The target is a putative nuclear movement protein from Entamoeba.

Target sequence: MTRDPINNGAVYEKYKFTQTLNEVTVTVTYPSPIKGKDVNCKITNDELFLQIKGETFINGKLSKLVKKNDCCWTIEDKTTVVIDLAKQKTMDWWSCVIIGDEEIDTKKIKAETVGDVNELDGDTKELVQKMMFDQHQKELGLPTSDEIDKMKAFEKFKTQHPEMDFSNAKMMN

Starting binder: SLRELRIEYRYLLEMIKEGVKEYKSSPDSDPEERERIYNRIVELAILAMDVARKIRIEERKEKQNQ

This is the structural model for those sequences.
Amino acid sequence: MTRDPINNGAVYEKYKFTQTLNEVTVTVTYPSPIKGKDVNCKITNDELFLQIKGETFINGKLSKLVKKNDCCWTIEDKTTVVIDLAKQKTMDWWSCVIIGDEEIDTKKIKAETVGDVNELDGDTKELVQKMMFDQHQKELGLPTSDEIDKMKAFEKFKTQHPEMDFSNAKMMN
Amino acid sequence: SLRELRIEYRYLLEMIKEGVKEYKSSPDSDPEERERIYNRIVELAILAMDVARKIRIEERKEKQNQ
Repeated sequence: MTRDPINNGAVYEKYKFTQTLNEVTVTVTYPSPIKGKDVNCKITNDELFLQIKGETFINGKLSKLVKKNDCCWTIEDKTTVVIDLAKQKTMDWWSCVIIGDEEIDTKKIKAETVGDVNELDGDTKELVQKMMFDQHQKELGLPTSDEIDKMKAFEKFKTQHPEMDFSNAKMMN
Repeated sequence: SLRELRIEYRYLLEMIKEGVKEYKSSPDSDPEERERIYNRIVELAILAMDVARKIRIEERKEKQNQ
């Protein structure tokens, strides 16, 4: 069973993650202030370990490979460990961080969240984000953003017109 | 270096802007050319995102060394 993504990731009991096409961000919030000496974090190409003040929050095999030399961690807001994982294979959605965790339905990831080129102007940025999303969707045999919009519009029209028979209708490209 | 990464990022953004202009002006009657331009824009965007990520990492390293 899969869950719907939240910011392309999931919230688990001890940590949460989000992702873009090129990175995964793992976040752990501790109930009291922490300093660098309190954090024991080890990142390999396929394993992640995080311990805060002797308590283990993460210990397992990563669901996909990372480039360990491009990964790092920091402390934010005095209580939160943020781990940045560089995907070894970009354009590849992770359904979970640690093998065994509940998986998200990566087919529900939205175009506007695939990556950030913030310094482009708004119209150019939106077009580029759509292009990246659509190319990835095509590679997986999944619907593009335009196809998804058509499917949503058609389902909405069917709901608004229950008196009509759609049993023989098919989606237009 | 951080300076070299910032120069590379700016260059990639300019190439993306030029690619988008080229894509918007390309004729619908030449779908192979439109696809080539499209694929180049996506490749450039992925590279730009990777460089931007490296910039963030280097900025954090400099902050932590203070």

All structures and binding outcomes here are computational predictions, and none has been measured.

What happens when the binder takes I41->V and Q64->S together? Computed binding stays about level. On the binder's second helix, V41 still meets the target's M131, while S64 gives up only a faint contact. The binder's Y23 slips away from M131 at no evident cost, and the starting design remains the running best.

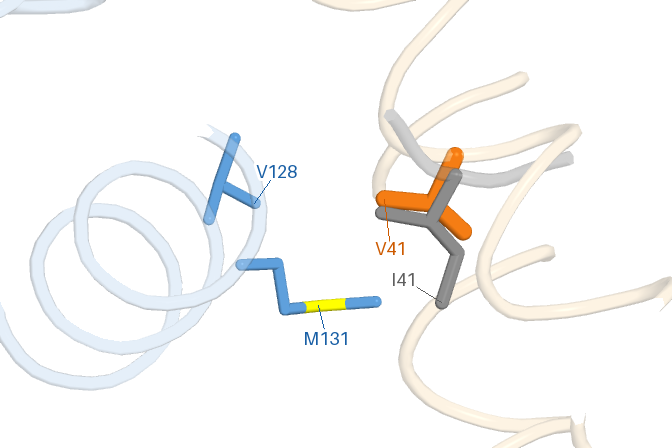
I41->V beside the target's V128 and M131, with the old side chain gray, the new one orange and target residues blue. Throughout, dashed lines are the polar contacts of just the one model drawn; only those that persist from model to model count as bonds in the text.

How do M49->I and D50->N fare on the same helix? The design ranks worse. N50 gains a hydrogen bond to the target's N22, but I49 loses methionine's backbone bond to that residue and its contact with the target's M132. The shorter, branched isoleucine may lack the reach, though either swap could be responsible.

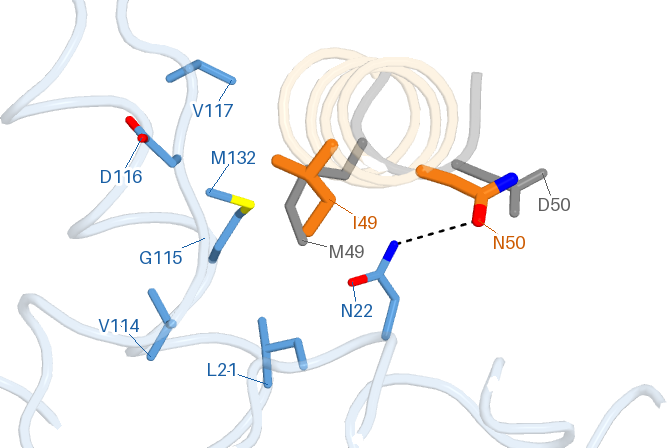
M49->I and D50->N near the target's N22, G115, D116 and M132.

What about Y9->N, on the binder's first helix? Predicted binding hardly moves. The tyrosine ring lies against the target's E119, and asparagine hydrogen-bonds to it instead, apparently an even trade. The running best is unchanged.

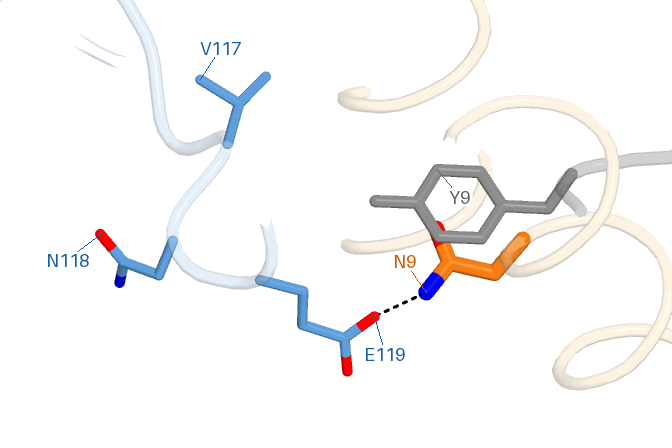
Y9->N beside the target's V117, N118 and E119.

What comes of pairing Y23->W with I46->M? Computed binding goes up, and this becomes the running best. Tryptophan keeps tyrosine's contact with the target's M131 and adds L127, while methionine keeps the target's M91 and adds L21. Both plausibly cover more nonpolar surface, but this step cannot divide the credit.

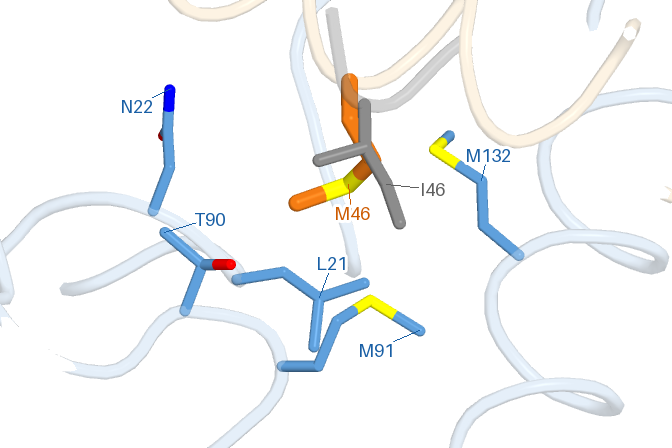
I46->M among the target's L21, T90 and M91.

How does the first helix take L13->W? It ranks far worse. Tryptophan retains leucine's contacts with the target's E119 and L120 and adds V117, while the binder's R60 loses a hydrogen bond to the target's T74. The local contacts do not explain the drop, though the bulky ring may fit this loop awkwardly.

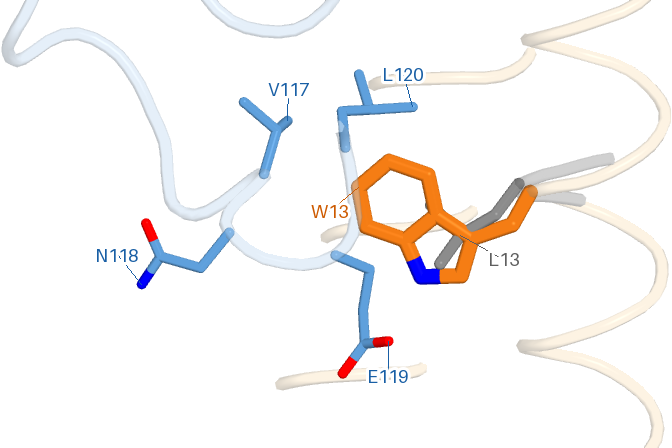
L13->W against the target's V117, E119 and L120.

What does one extra carbon do in V42->I? Predicted binding goes down. Valine sits against M131, M132 and Q135 on a target helix, and isoleucine loses M132 despite being larger. That suggests a snug site where shape matters.

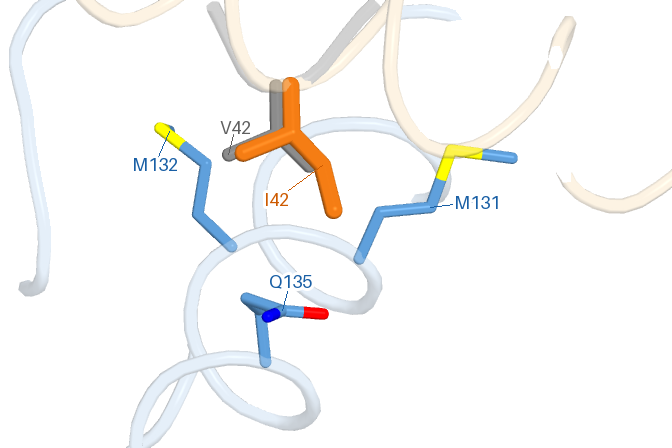
V42->I beside the target's M131, M132 and Q135.

Where do I16->E and Q64->A leave the design? It ranks much worse. I16 rests against the target's L120, whereas glutamate only grazes the nonpolar patch there. A64 also loses the hydrogen bond that glutamine makes in the running best to the target's I75 backbone. A charge among greasy side chains is a likely cost, although the swaps are not separated.

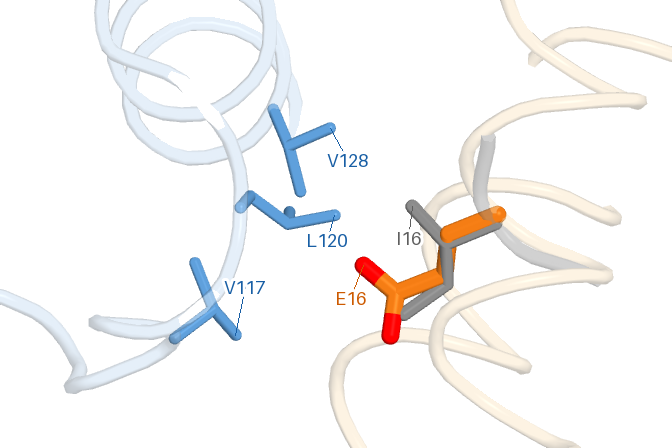
I16->E near the target's V117, L120 and V128.

What is the effect of M49->Q alone? Computed binding falls sharply. Glutamine keeps the target's G115 and M132 and forms hydrogen bonds involving backbone atoms with the target's N22 and D116. These evidently do not make up for the change, so the site may prefer a side chain that is both flexible and nonpolar.

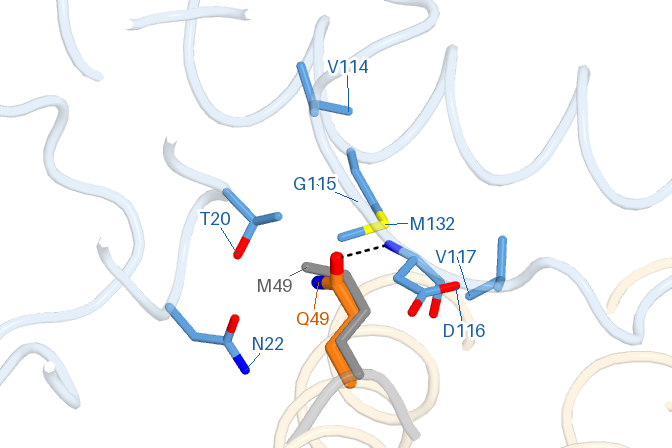
M49->Q among the target's N22, G115, D116 and M132.

How does Y38->S play out at the start of the second helix? The design ranks better and takes over as the running best. Serine still touches the target's M131 but loses tyrosine's hydrogen bond to its backbone. Elsewhere, the binder's I41 reaches the target's V128 and M49 regains its backbone bond to the target's N22, while binder residues 60 and 64 lose hydrogen bonds. Removing the ring may let the helix settle differently.

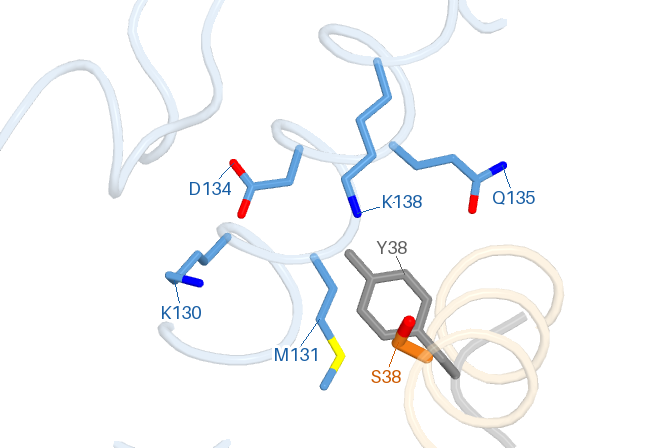
Y38->S near the target's M131, D134 and Q135.

What follows from L13->Y with R53->E? Predicted binding drops steeply. Tyrosine, like tryptophan before it, adds the target's V117 to leucine's contacts. E53 loses arginine's hydrogen bond to the target's D70 backbone and puts a negative charge near the target's E23. Ring bulk and charge repulsion could both contribute.

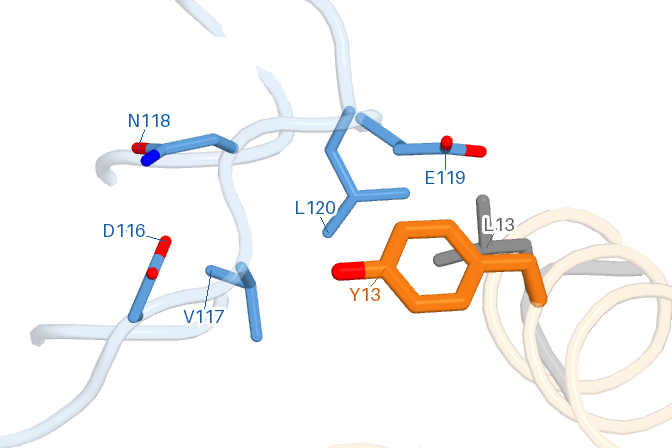
L13->Y against the target's V117, E119 and L120.

And R53->I together with R60->Y? The design ranks far worse, and the binder shifts on the target. R53 had engaged the target's E23 and D70, and R60 had formed salt bridges with its E76 and D84. Now I53 meets the target's T20 and W93, and Y60 its I6 and N7. The arginines may have helped position the helix along this acidic surface.

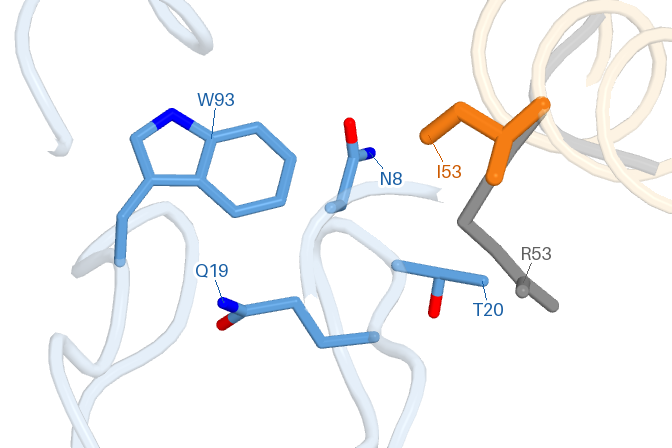
R53->I near the target's Q19, T20 and W93, with the old binder laid onto the new pose.

What do V42->R and R60->H bring? Computed binding goes down a long way. R42 keeps valine's partners and hydrogen-bonds to the target's Q135, but brings a long, charged side chain up to the target's methionines. H60 keeps the target's T74 and loses the salt bridges. Either change could account for the result.

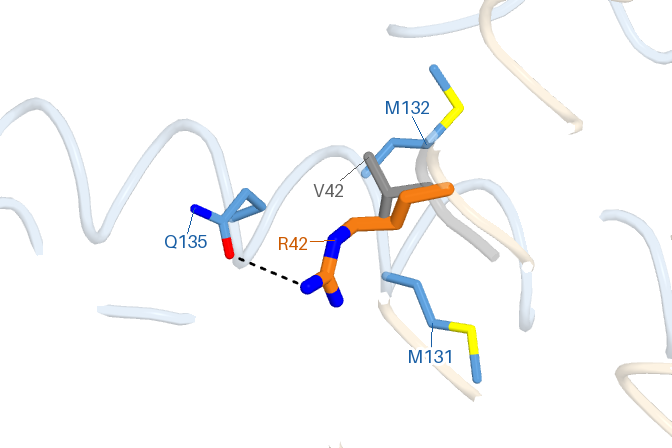
V42->R beside the target's M131, M132 and Q135.

Does I41->V matter on its own? The ranking is essentially unchanged. Valine touches the target's V128 and M131 just as isoleucine does, so the extra carbon seems dispensable. The running best keeps I41.

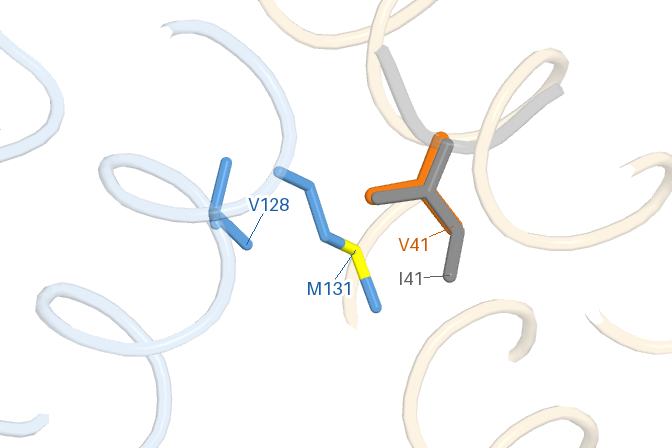
I41->V beside the target's V128 and M131.

How about W23->F with N39->S? Predicted binding holds steady. Phenylalanine covers the target's L127 and M131 as tryptophan does, and binder position 39 only brushes the target's Q135 either way. The smaller ring appears sufficient, but neither swap is carried forward.

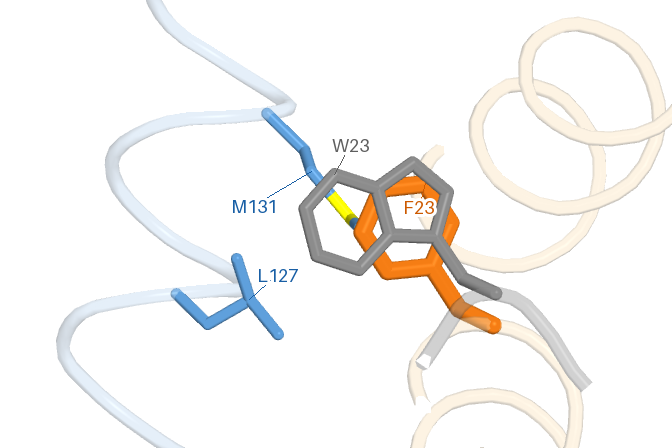
W23->F against the target's L127 and M131.

What happens with R60->I and Q64->S, near the binder's C-terminus? Computed binding goes up, making this the running best. I60 stays against the target's T74 without arginine's salt bridges, and S64 leaves the interface. Farther off, the binder's Y9 and A48 gain the target's V117, and M49 gains the target's D116. Those salt bridges are evidently not required, and the gain may come from closer seating on the V117 loop.

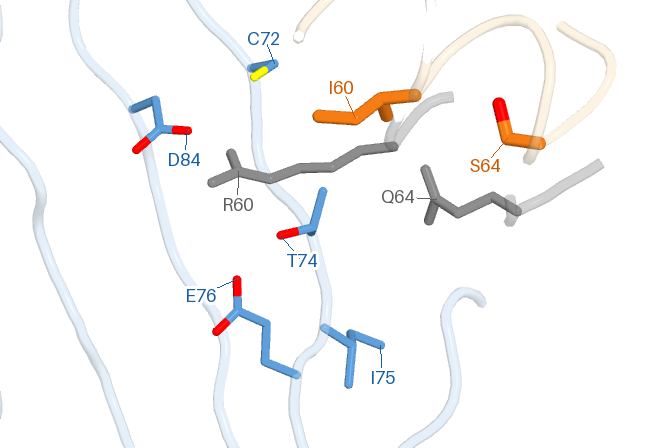
R60->I and Q64->S near the target's T74, E76 and D84.

How do V42->M and I57->K compare? They rank much worse. M42 keeps valine's partners, while K57 trades contact with the target's C72 for a salt bridge to D70 and a hydrogen bond to the N69 backbone. The binder also loses the target's V117, and its A45 parts from the target's M132. One or both longer side chains may disturb the fit.

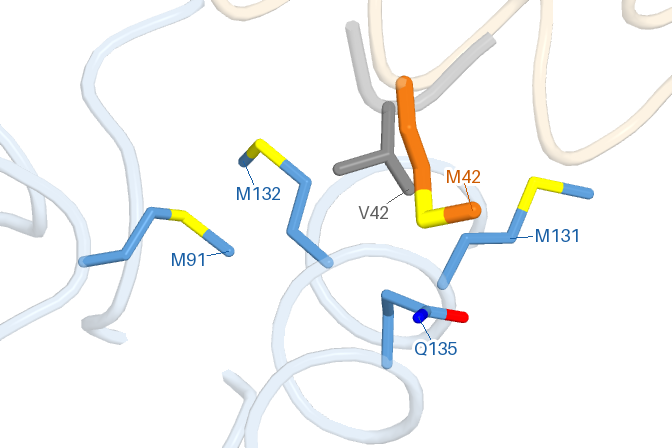
V42->M beside the target's M131, M132 and Q135.

What does L13->W do in the current running best? Predicted binding again falls heavily. Tryptophan reaches the target's V117 as well as E119 and L120, but the binder's Y9 and A48 both lose V117. This supports the idea that a large ring crowds the loop.

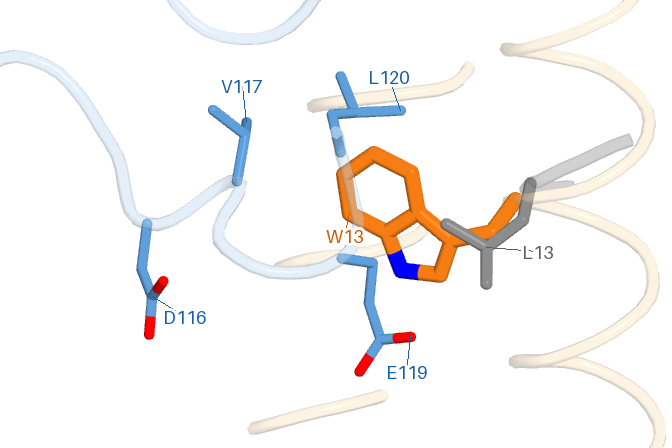
L13->W against the target's V117, E119 and L120.

What results from I16->T and N39->D? The design ranks far worse. Threonine only skims the target's L120, and the binder's contacts from Y9 and A48 to the target's V117 and from A45 to its M132 disappear. Position 39 remains marginal, so the smaller, more polar residue at 16 is the likelier cause, though the new charge is not ruled out.

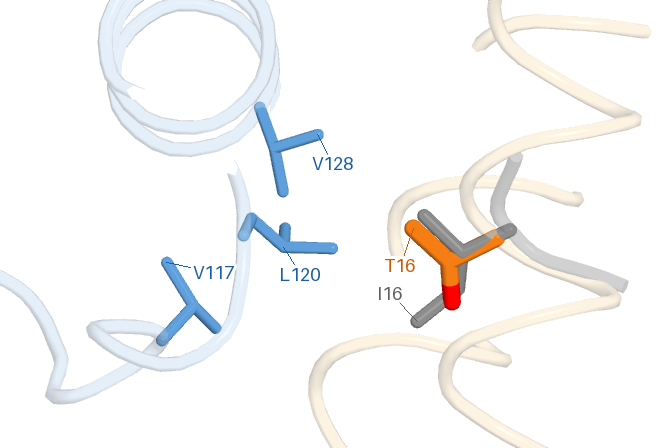
I16->T near the target's V117, L120 and V128.

How does the second helix respond to A45->L and A48->Q? Computed binding goes down sharply. L45 adds the target's V128 to alanine's contact with M132, but Q48 loses the target's V117 and makes no lasting contact. The binder's Y9, I41 and M49 lose contacts too, suggesting that added bulk props the surfaces apart.

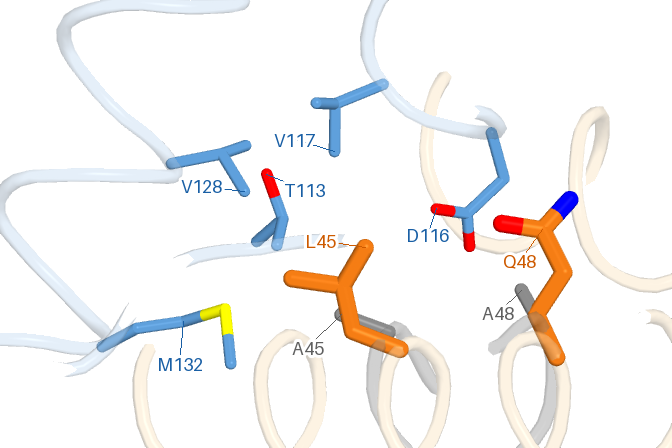
A45->L and A48->Q near the target's V117, V128 and M132.

The best design overall carries Y23->W, Y38->S, I46->M, R60->I and Q64->S. It ranks far better than the start, and its interface is predicted with confidence.

Final binder: SLRELRIEYRYLLEMIKEGVKEWKSSPDSDPEERERISNRIVELAMLAMDVARKIRIEEIKEKSNQ

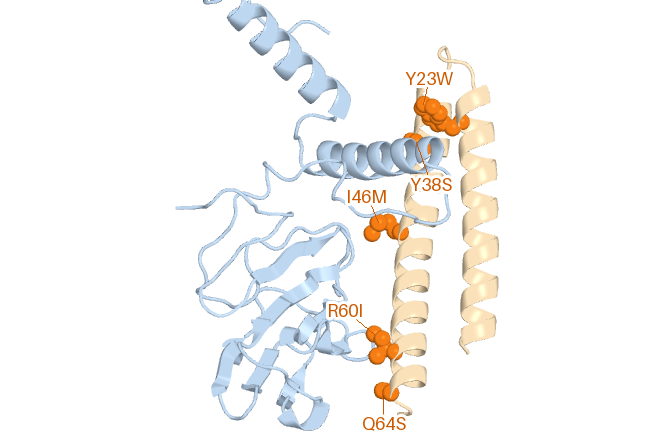
The final complex, with the target pale blue, the binder pale orange and side chains that differ from the start as orange spheres.

The predictions favor a close, largely nonpolar fit against the target's V117 to L120 loop and its L127 to Q135 helical face. On the binder, that means aliphatic L13 and I16, tryptophan or phenylalanine at 23, isoleucine or valine at 41, and compact S38, V42, A45 and A48. Flexible M46 reaches the target's L21 and M91, while M49 spans its N22, G115 and M132. Along the target's acidic surface, the favored design keeps R53 and R56 for salt bridges to E23 and, from R56, D84, with I57 and I60 against the target's C72 and T74. Binder position 9 tolerated asparagine in the starting design, and 64 needs no contact.

The clearest things to avoid, by these predictions, are tryptophan at 13, glutamine at 49 and isoleucine at 42, each tested alone. Paired swaps also argue against polar residues at 16, longer side chains at 42, bulk at 45 and 48, and removing arginine from 53. Throughout, fit appears to count for more than an added hydrogen bond or salt bridge.